Target, a DUF433 domain-containing protein from Planctomycetota: MTAAIIDRGRGPEIAGTRITVFDVLDYVQAGWDDKGIAVVLSLGTDQVRAAREYIENHPAEIQAGFQRIKERIGRGNPPEVQAKLAAARAKLRARLERARQNGGQGNGNAEHPG

Starting antibody Fv: VH: QVQLVQSGAELKKPGSSVKVSCKASGYPSTFYNYNWVKQAPGQGLEWIGRIQQLIGETHYNQDFKDKATLTVDKSTNTAYMELSSLRSEDTAVYYCARLYNSSLKDWGQGTLVTVSS VL: DIQMTQSPSTLSASVGDRVTITCKASENDFFSVSWYQQKPGKAPKLLIYGDDDLHTGVPSRFSGSGSGTDFTLTISSLQPDDFATYYCGQYLGETLTFGQGTKVEVK

Predicted structure:
């Protein structure tokens, strides 16, 4: 079964998770690819792709929903989003550092991110 | 469908400044991540920096941090790049492009800036 | 602070040839590589994103491959429309870096 987007009253979310399309949106806006988003949100790439496609196909809904969330609960304001992106980037960097320490002795033409 | 339309060619004297615009049209979105790219005559592509419209986040290539200033006007969906203290080495075509899914998906037509005494 | 090194700088080829362009990153990163085509006087166009995904409208003779630090763009059977300059690029989550370009020209 391909990943699905459903709505259980908190807006569109990835089926089988508590992760909304708006959680994914912060990374989409920052220009991240599906692989990076999948790692930081603990999702499959098919799930990230489904969320991205939903955003692309429902731009007015997503813009309105994001604005309502921002206004009511402060989610997505610039300092919070910047801190979230910085923490996510640090998590990816830490994974690369562990891979180099564990596998950097192999050969000079490959690193194993992970 | 995204289109990025840039302002026209500029002829400038050394020491002056120039402001290039990049208007998003056809599908306006507050989610755009605008990037600026320099291509000097006969040379390759050099990334200048980016600005995210919604949250105002900017990042610069260190080589351009004292040369370029990026801004966005949310009300018109227009990104701007200002180049200061122009020198002959700043003569180039400057592109704006939209970063999406870790790639520059949509490109403006380019703006030729010529710096000549 | 990743450098992207393309090879070769210039490549002479004939229609029908298999063309291979390589791009090497100075260090490994999680983010994927993209490939761009540029013709004289025109803006670059996206060809490949996500290392190996074709952008909409790009002919299937173009393919991307690679991982880690080594990436390849392949044109399986070069067509007249494919004589152009090709760039790799990598977005690093904050900044973006291009390779220096590969000009594919008629032999």
């Amino acid at each position: 079964m391909t990943a699905a987007i459903i709505d259980r009253g908190r807006g569109p979310e990835i089926a089988g998770t508590r992760i909304t399309v708006f959680d994914v949106l912060d990374y989409v806006q920052a220009g991240w690819d599906d692989k990076g988003i999948a790692v930081v949100l603990s999702l499959g790439t098919d799930q990230v792709r489904a969320a991205r496609e939903y955003i692309e196909n429902h731009p007015a809904e997503i813009q309105a929903g994001f604005q309502r969330i921002k206004e009511r609960i402060g989610r997505g304001n610039p300092p919070e989003v910047q801190a979230k992106l910085a923490a996510a980037r640090a998590k990816l960097r830490a994974r690369l550092e562990r891979a180099r320490q564990n596998g950097g002795q192999g050969n000079g033409n490959a690193e194993h991110p992970g | 469908q995204v289109q990025l339309v840039q302002s026209g060619a500029e002829l400038k004297k050394p020491g002056s400044s120039v402001k290039v615009s990049c208007k998003a049209s056809g599908y306006p979105s507050t989610f755009y991540n605008y990037n600026w790219v320099k291509q000097a005559p006969g040379q390759g592509l050099e990334w200048i920096g980016r600005i995210q419209q919604l949250i105002g986040e900017t990042h610069y290539n260190q080589d351009f941090k004292d040369k370029a200033t990026l801004t966005v006007d949310k009300s018109t969906n227009t990104a701007y790049m200002e180049l200061s203290s122009l020198r002959s080495e700043d003569t180039a075509v400057y592109y704006c492009a939209r970063l999406y899914n870790s790639s520059l998906k949509d490109w403006g037509q380019g703006t030729l800036v010529t710096v000549s005494s | 602070d990743i450098q992207m090194t393309q090879s070769p700088s210039t490549l002479s080829a004939s229609v029908g040839d298999r063309v291979t362009i390589t791009c090497k990153a100075s260090e490994n990163d999680f983010f994927s590589v993209s490939w761009y085509q540029q013709k004289p006087g025109k803006a670059p166009k996206l060809l490949i994103y996500g290392d190996d995904d074709l952008h909409t409208g790009v002919p299937s003779r173009f393919s991307g491959s690679g991982s880690g630090t080594d990436f390849t763009l392949t044109i399986s059977s070069l067509q007249p429309d494919d004589f152009a300059t090709y760039y790799c690029g990598q977005y690093l989550g904050e900044t973006l870096t291009f390779g220096q370009g590969t000009k594919v020209e008629v032999k």

The site is mostly helical, with a short loop at G31 to D33. The antibody's heavy chain meets that loop and the surface around target Q29, E56 and F66, while its light chain reaches toward target K35 and L92. Numbering is sequential along each chain. All structures and binding outcomes here are computed, and none has been measured.

## Two tyrosines

The heavy-chain Y100D/light-chain Y91I mutant shows much weaker predicted binding. Heavy-chain Y100, in CDR-H3, rests against target V28, R52 and E56 and hydrogen-bonds to E56. Aspartate instead puts a negative charge beside that glutamate. In CDR-L3, isoleucine loses the tyrosine's hydrogen bond to the target A30 backbone, and the antibody shifts. Either mutation could be responsible.

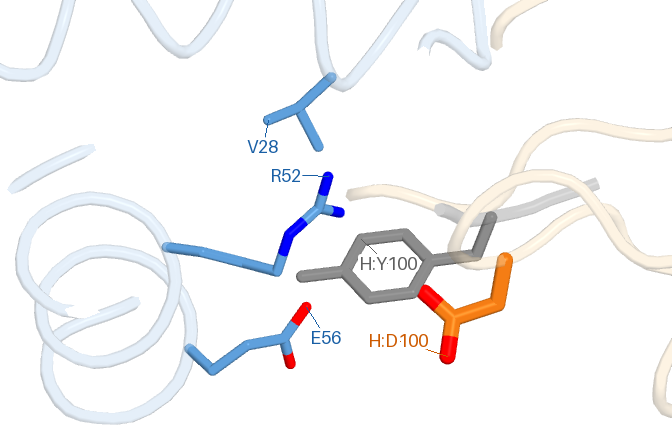
Heavy-chain Y100D near target V28, R52 and E56, with the old side chain gray, the new one orange and the target's residues blue. Only one of the repeated predictions is pictured each time, with dashes for its possible hydrogen bonds; the text goes by what most predictions agree on, which may be fewer bonds.

## Valine in CDR-H1

Heavy-chain F31V brings no predicted gain or loss. The phenylalanine lies against target L25, Q29, I62 and Q63, whereas valine only grazes Q29. The contacts don't explain why so much packing is dispensable.

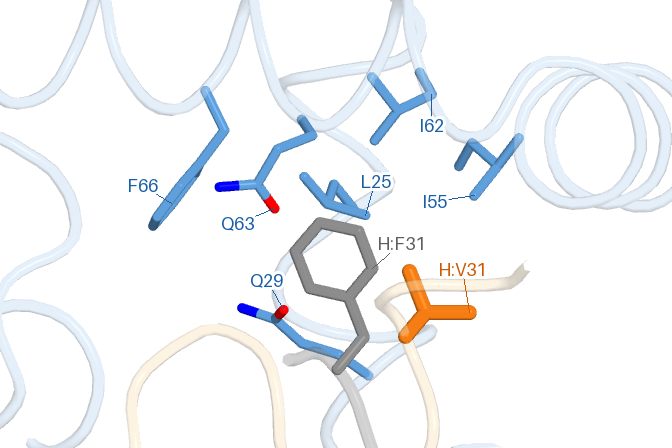
Heavy-chain F31V beside target L25, Q29, I62 and Q63.

## Tyrosine in CDR-H3

According to the prediction, heavy-chain S102Y binds far worse than the parent sequence. Serine sits close against the target loop, hydrogen-bonding to the backbone of G31 and D33. The mutant has no reliable modelled pose, plausibly because a ring cannot fit there.

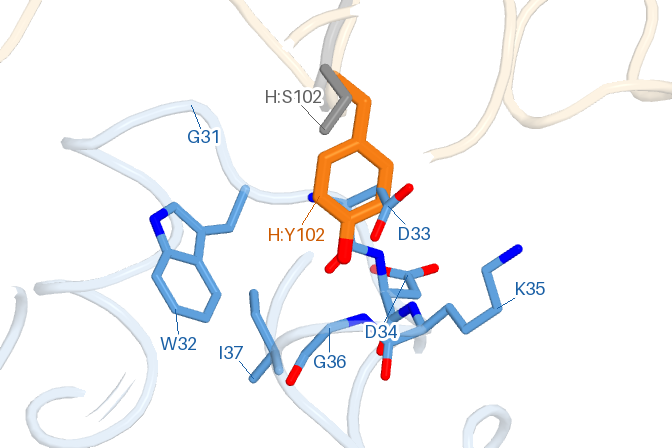
Heavy-chain S102Y laid onto the parent's pose, beside target G31, W32 and D33.

## Tyrosine in CDR-H1

The heavy-chain N33Y mutant shows reduced predicted binding. Asparagine hydrogen-bonds to the backbone of target Q29 and A30. Tyrosine keeps only the Q29 bond and leans on that residue, while the antibody shifts and heavy-chain I55 leaves target V81. The extra bulk probably disturbs the surrounding fit.

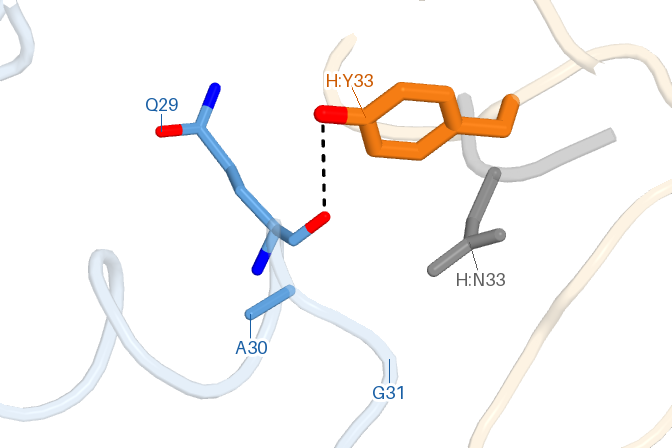
Heavy-chain N33Y beside target Q29, A30 and G31.

## Across CDR-H1 and CDR-H2

Heavy-chain F31R/N33S/L54F comes out about even in predicted binding. Arginine retains only the contact with target Q29, serine gives up the asparagine's backbone hydrogen bonds, and phenylalanine meets target F66 as leucine did. Heavy-chain position 33 seems to tolerate shrinking better than growing, though a new hydrogen bond from heavy-chain Y100 to target R52 may mask a loss.

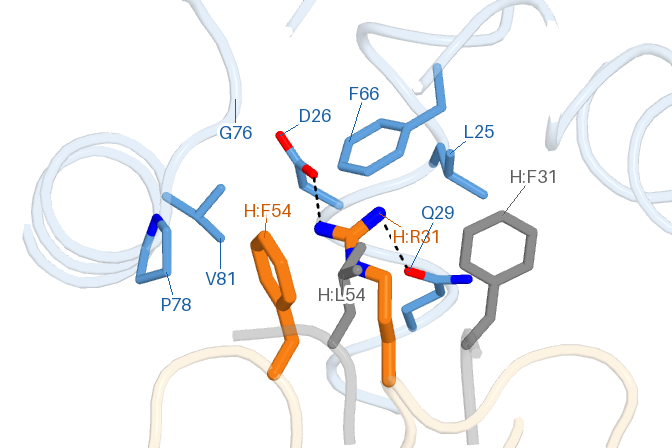
Heavy-chain F31R and L54F near target L25, Q29 and F66.

## Mutations in three loops

The prediction puts heavy-chain R50N/N101E/light-chain F31L far below the parent sequence, with no dependable pose. In the parent, heavy-chain R50 only brushes target A30, heavy-chain N101 touches target D33 and hydrogen-bonds to R52, and light-chain F31 rests on target W32, D33 and L92. Glutamate may be repelled by target D33 and D34, and leucine may cover W32 poorly, but the effects cannot be separated.

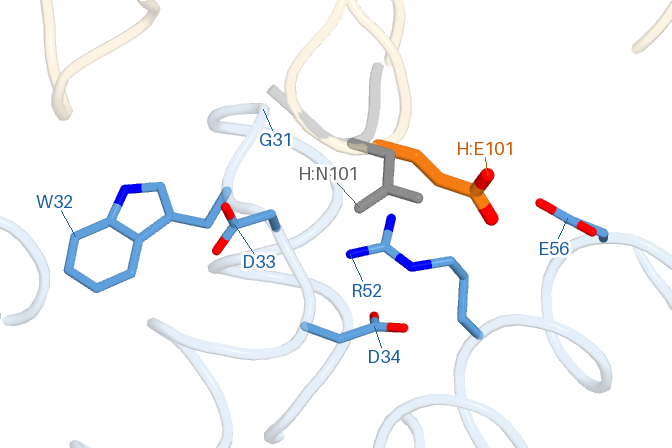
Heavy-chain N101E laid onto the parent's pose, near target D33, D34 and R52.

## The first CDR of each chain

The heavy-chain Y27S/light-chain S32H mutant shows improved predicted binding and becomes the parent sequence. Serine abandons the tyrosine's contact with target P59. Histidine hydrogen-bonds to target D33, as the old serine did, and adds packing against K35. Nearby loops also settle differently, with heavy-chain I55 reaching target F66. Neither mutation can take the credit alone.

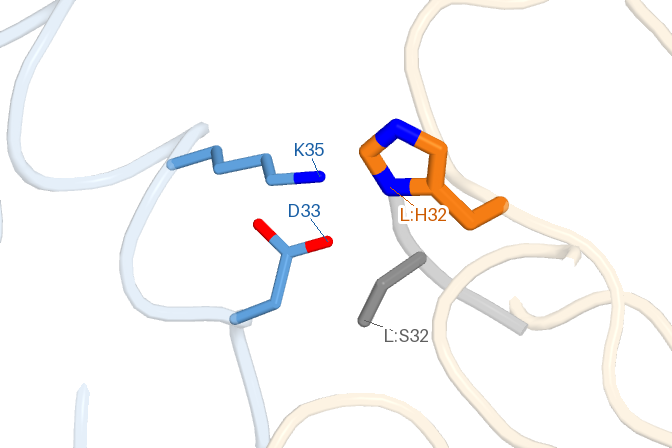
Light-chain S32H beside target D33 and K35.

## Two hydrophobic swaps

Heavy-chain I55L/light-chain F30M is predicted to bind worse and is dropped. In CDR-H2, leucine keeps target F66 but trades V81 for Q29. In CDR-L1, methionine keeps target L92 and touches L96, but loses the ring's contacts with G36 and V39. Both swaps stay hydrophobic, which suggests that shape matters at one or both positions.

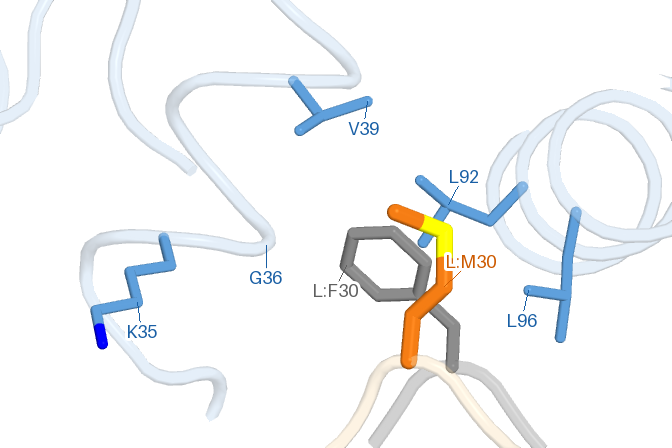
Light-chain F30M among target G36, V39, L92 and L96.

## Across CDR-H2 and CDR-H3

According to the prediction, heavy-chain I55A/R98T/L99I binds much worse than the parent sequence. Alanine forms a backbone hydrogen bond to target Q29 but no longer reaches F66 or V81. Isoleucine hardly meets target G31, where leucine was packed. Heavy-chain position 98 has no lasting target contact either way, so any effect there is probably indirect. Lost packing is a likely cause.

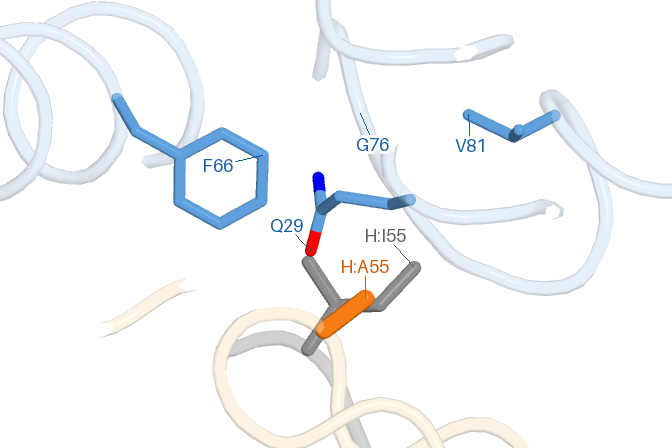
Heavy-chain I55A near target Q29, F66 and V81.

## Leucine, arginine and serine

The heavy-chain Q52L/N101R/light-chain H32S mutant shows stronger predicted binding and is the new parent sequence. Leucine gives up a hydrogen bond to the target Q29 backbone but packs against both Q29 and V81. Arginine forms a salt bridge with target D34 and a backbone hydrogen bond with G31, although it lies near the positive R52. The acidic D33 and D34 pair plausibly favors this charge, consistent with the earlier glutamate mutant, but neither is tested alone.

Light-chain position 32 returns to serine and now scarcely contacts target D33, so histidine is dispensable in this combination.

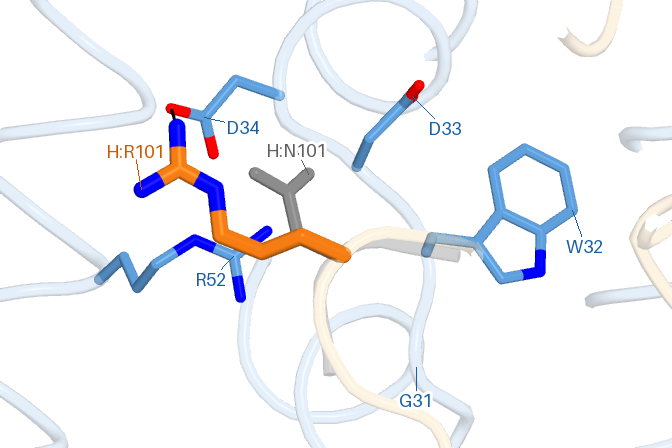
Heavy-chain N101R among target G31, D33, D34 and R52.

## Methionine in CDR-H2

Heavy-chain E57M is a keeper, with better predicted binding. Glutamate lies against target E80, V81 and Q82, hydrogen-bonding to the backbone of the last two. Methionine forfeits those bonds and packs on P78, V81 and Q82. This single mutation suggests that the patch prefers a flexible nonpolar side chain, and removing a negative charge near E80 may also help.

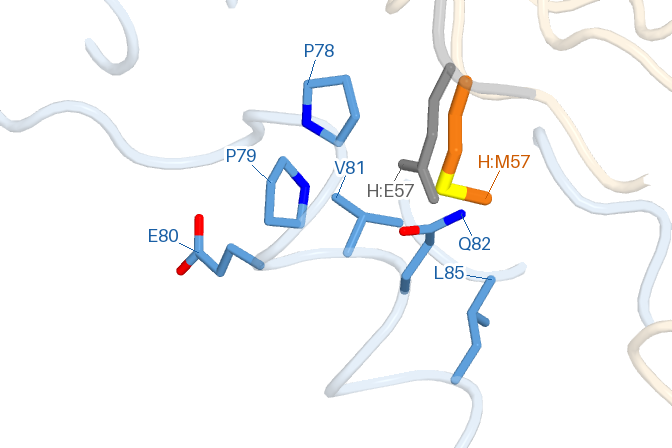
Heavy-chain E57M beside target P78, E80, V81 and Q82.

## A polar and nonpolar exchange

The prediction has heavy-chain I55S/light-chain D29I binding worse than the parent sequence. Serine hydrogen-bonds to target Q29 but loses the packing on F66 and V81, and the antibody shifts. Light-chain position 29 only skims target L96 before and after. All three replacements of heavy-chain I55 lose the V81 contact and fare worse, which hints that isoleucine fits best, though each comes with other mutations.

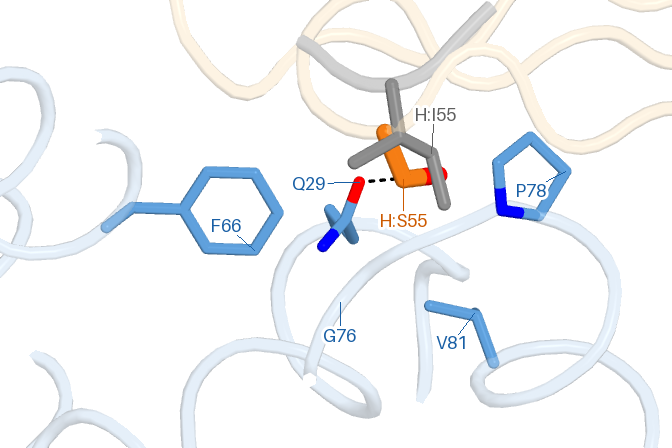
Heavy-chain I55S near target Q29, F66 and V81.

## Tryptophan and valine

The heavy-chain L52W/light-chain Y91V mutant shows sharply reduced predicted binding. Tryptophan adds target V28 to the leucine's contacts with Q29 and A30, but the pose moves, perhaps from crowding. Valine loses the tyrosine's packing on target W32 and its hydrogen bond to the A30 backbone. That bond also disappears in the light-chain Y91I mutant, making it a shared suspect.

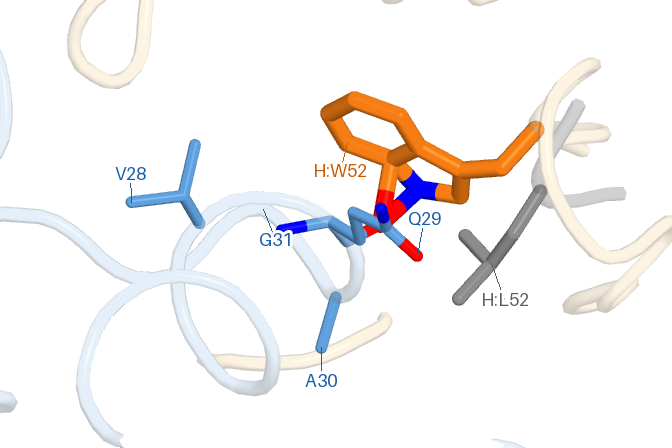
Heavy-chain L52W beside target V28, Q29 and A30.

## Asparagine, proline and arginine

Heavy-chain F31N/L99P/Y100R is dropped, with far weaker predicted binding. Asparagine loses the ring's contacts with target L25, I55, P59 and I62, and proline comes away from target G31. Arginine replaces the tyrosine's hydrogen bond to target E56 with a salt bridge, yet the antibody shifts and heavy-chain R101 loses its backbone bond to G31. Proline restricts the backbone and may distort CDR-H3.

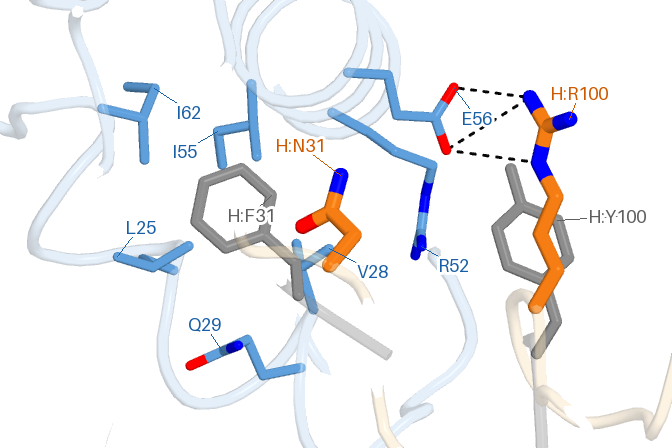
Heavy-chain F31N and Y100R near target L25, Q29, E56 and I62.

## Tryptophan and proline

According to the prediction, heavy-chain F31W/L99P binds far worse than the parent sequence. Tryptophan retains target I55, P59 and I62, losing only L25. Proline again leaves target G31, heavy-chain R101 again loses its bond there, and heavy-chain Y100 releases target E56. The repeated disruption points toward proline, although it is never tested by itself.

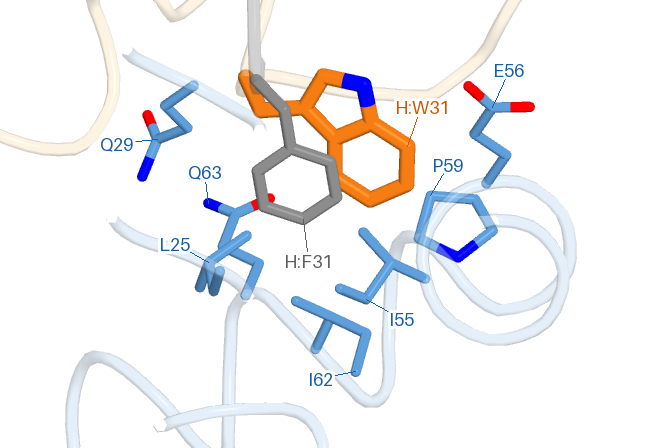
Heavy-chain F31W among target L25, I55, P59 and I62.

## What the target favors

The best design overall carries heavy-chain Y27S/Q52L/E57M/N101R with the original light chain, and is predicted to bind far better than the start.

Its sequence: VH: QVQLVQSGAELKKPGSSVKVSCKASGSPSTFYNYNWVKQAPGQGLEWIGRILQLIGMTHYNQDFKDKATLTVDKSTNTAYMELSSLRSEDTAVYYCARLYRSSLKDWGQGTLVTVSS VL: DIQMTQSPSTLSASVGDRVTITCKASENDFFSVSWYQQKPGKAPKLLIYGDDDLHTGVPSRFSGSGSGTDFTLTISSLQPDDFATYYCGQYLGETLTFGQGTKVEVK

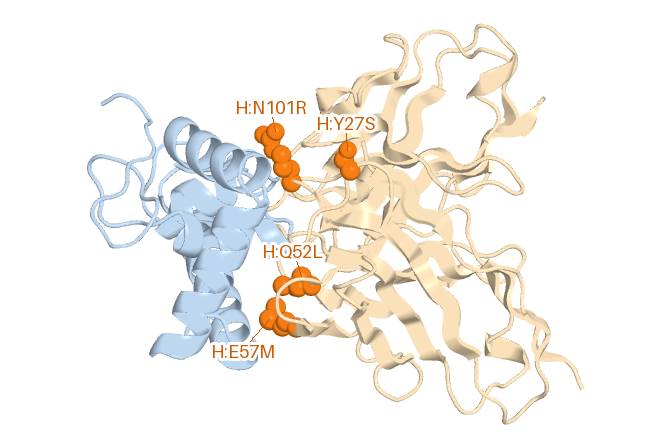
The final complex, with the target pale blue, the binder pale orange and side chains that differ from the start as orange spheres.

The predictions favor a close fit around target A30 to D34. Heavy-chain L99 and a small S102 sit against this stretch, heavy-chain R101 pairs with D34, and light-chain Y91 bonds to the A30 backbone while resting on W32. Beside them, heavy-chain Y100 offers target E56 a hydrogen bond.

They also favor nonpolar side chains in CDR-H2, with heavy-chain L52, I55 and M57 covering target Q29, F66 and P78 to Q82. Light-chain F30 and F31 supply aromatic packing around target V39, W32 and L92. Heavy-chain position 31 looks more forgiving, at least in the starting design.

The clearest things to avoid are bulky rings at heavy-chain positions 33 and 102. Evidence from combined mutations also argues against acidic residues at heavy-chain 100 and 101, proline at heavy-chain 99, small residues at heavy-chain 55, and aliphatic replacements for light-chain Y91.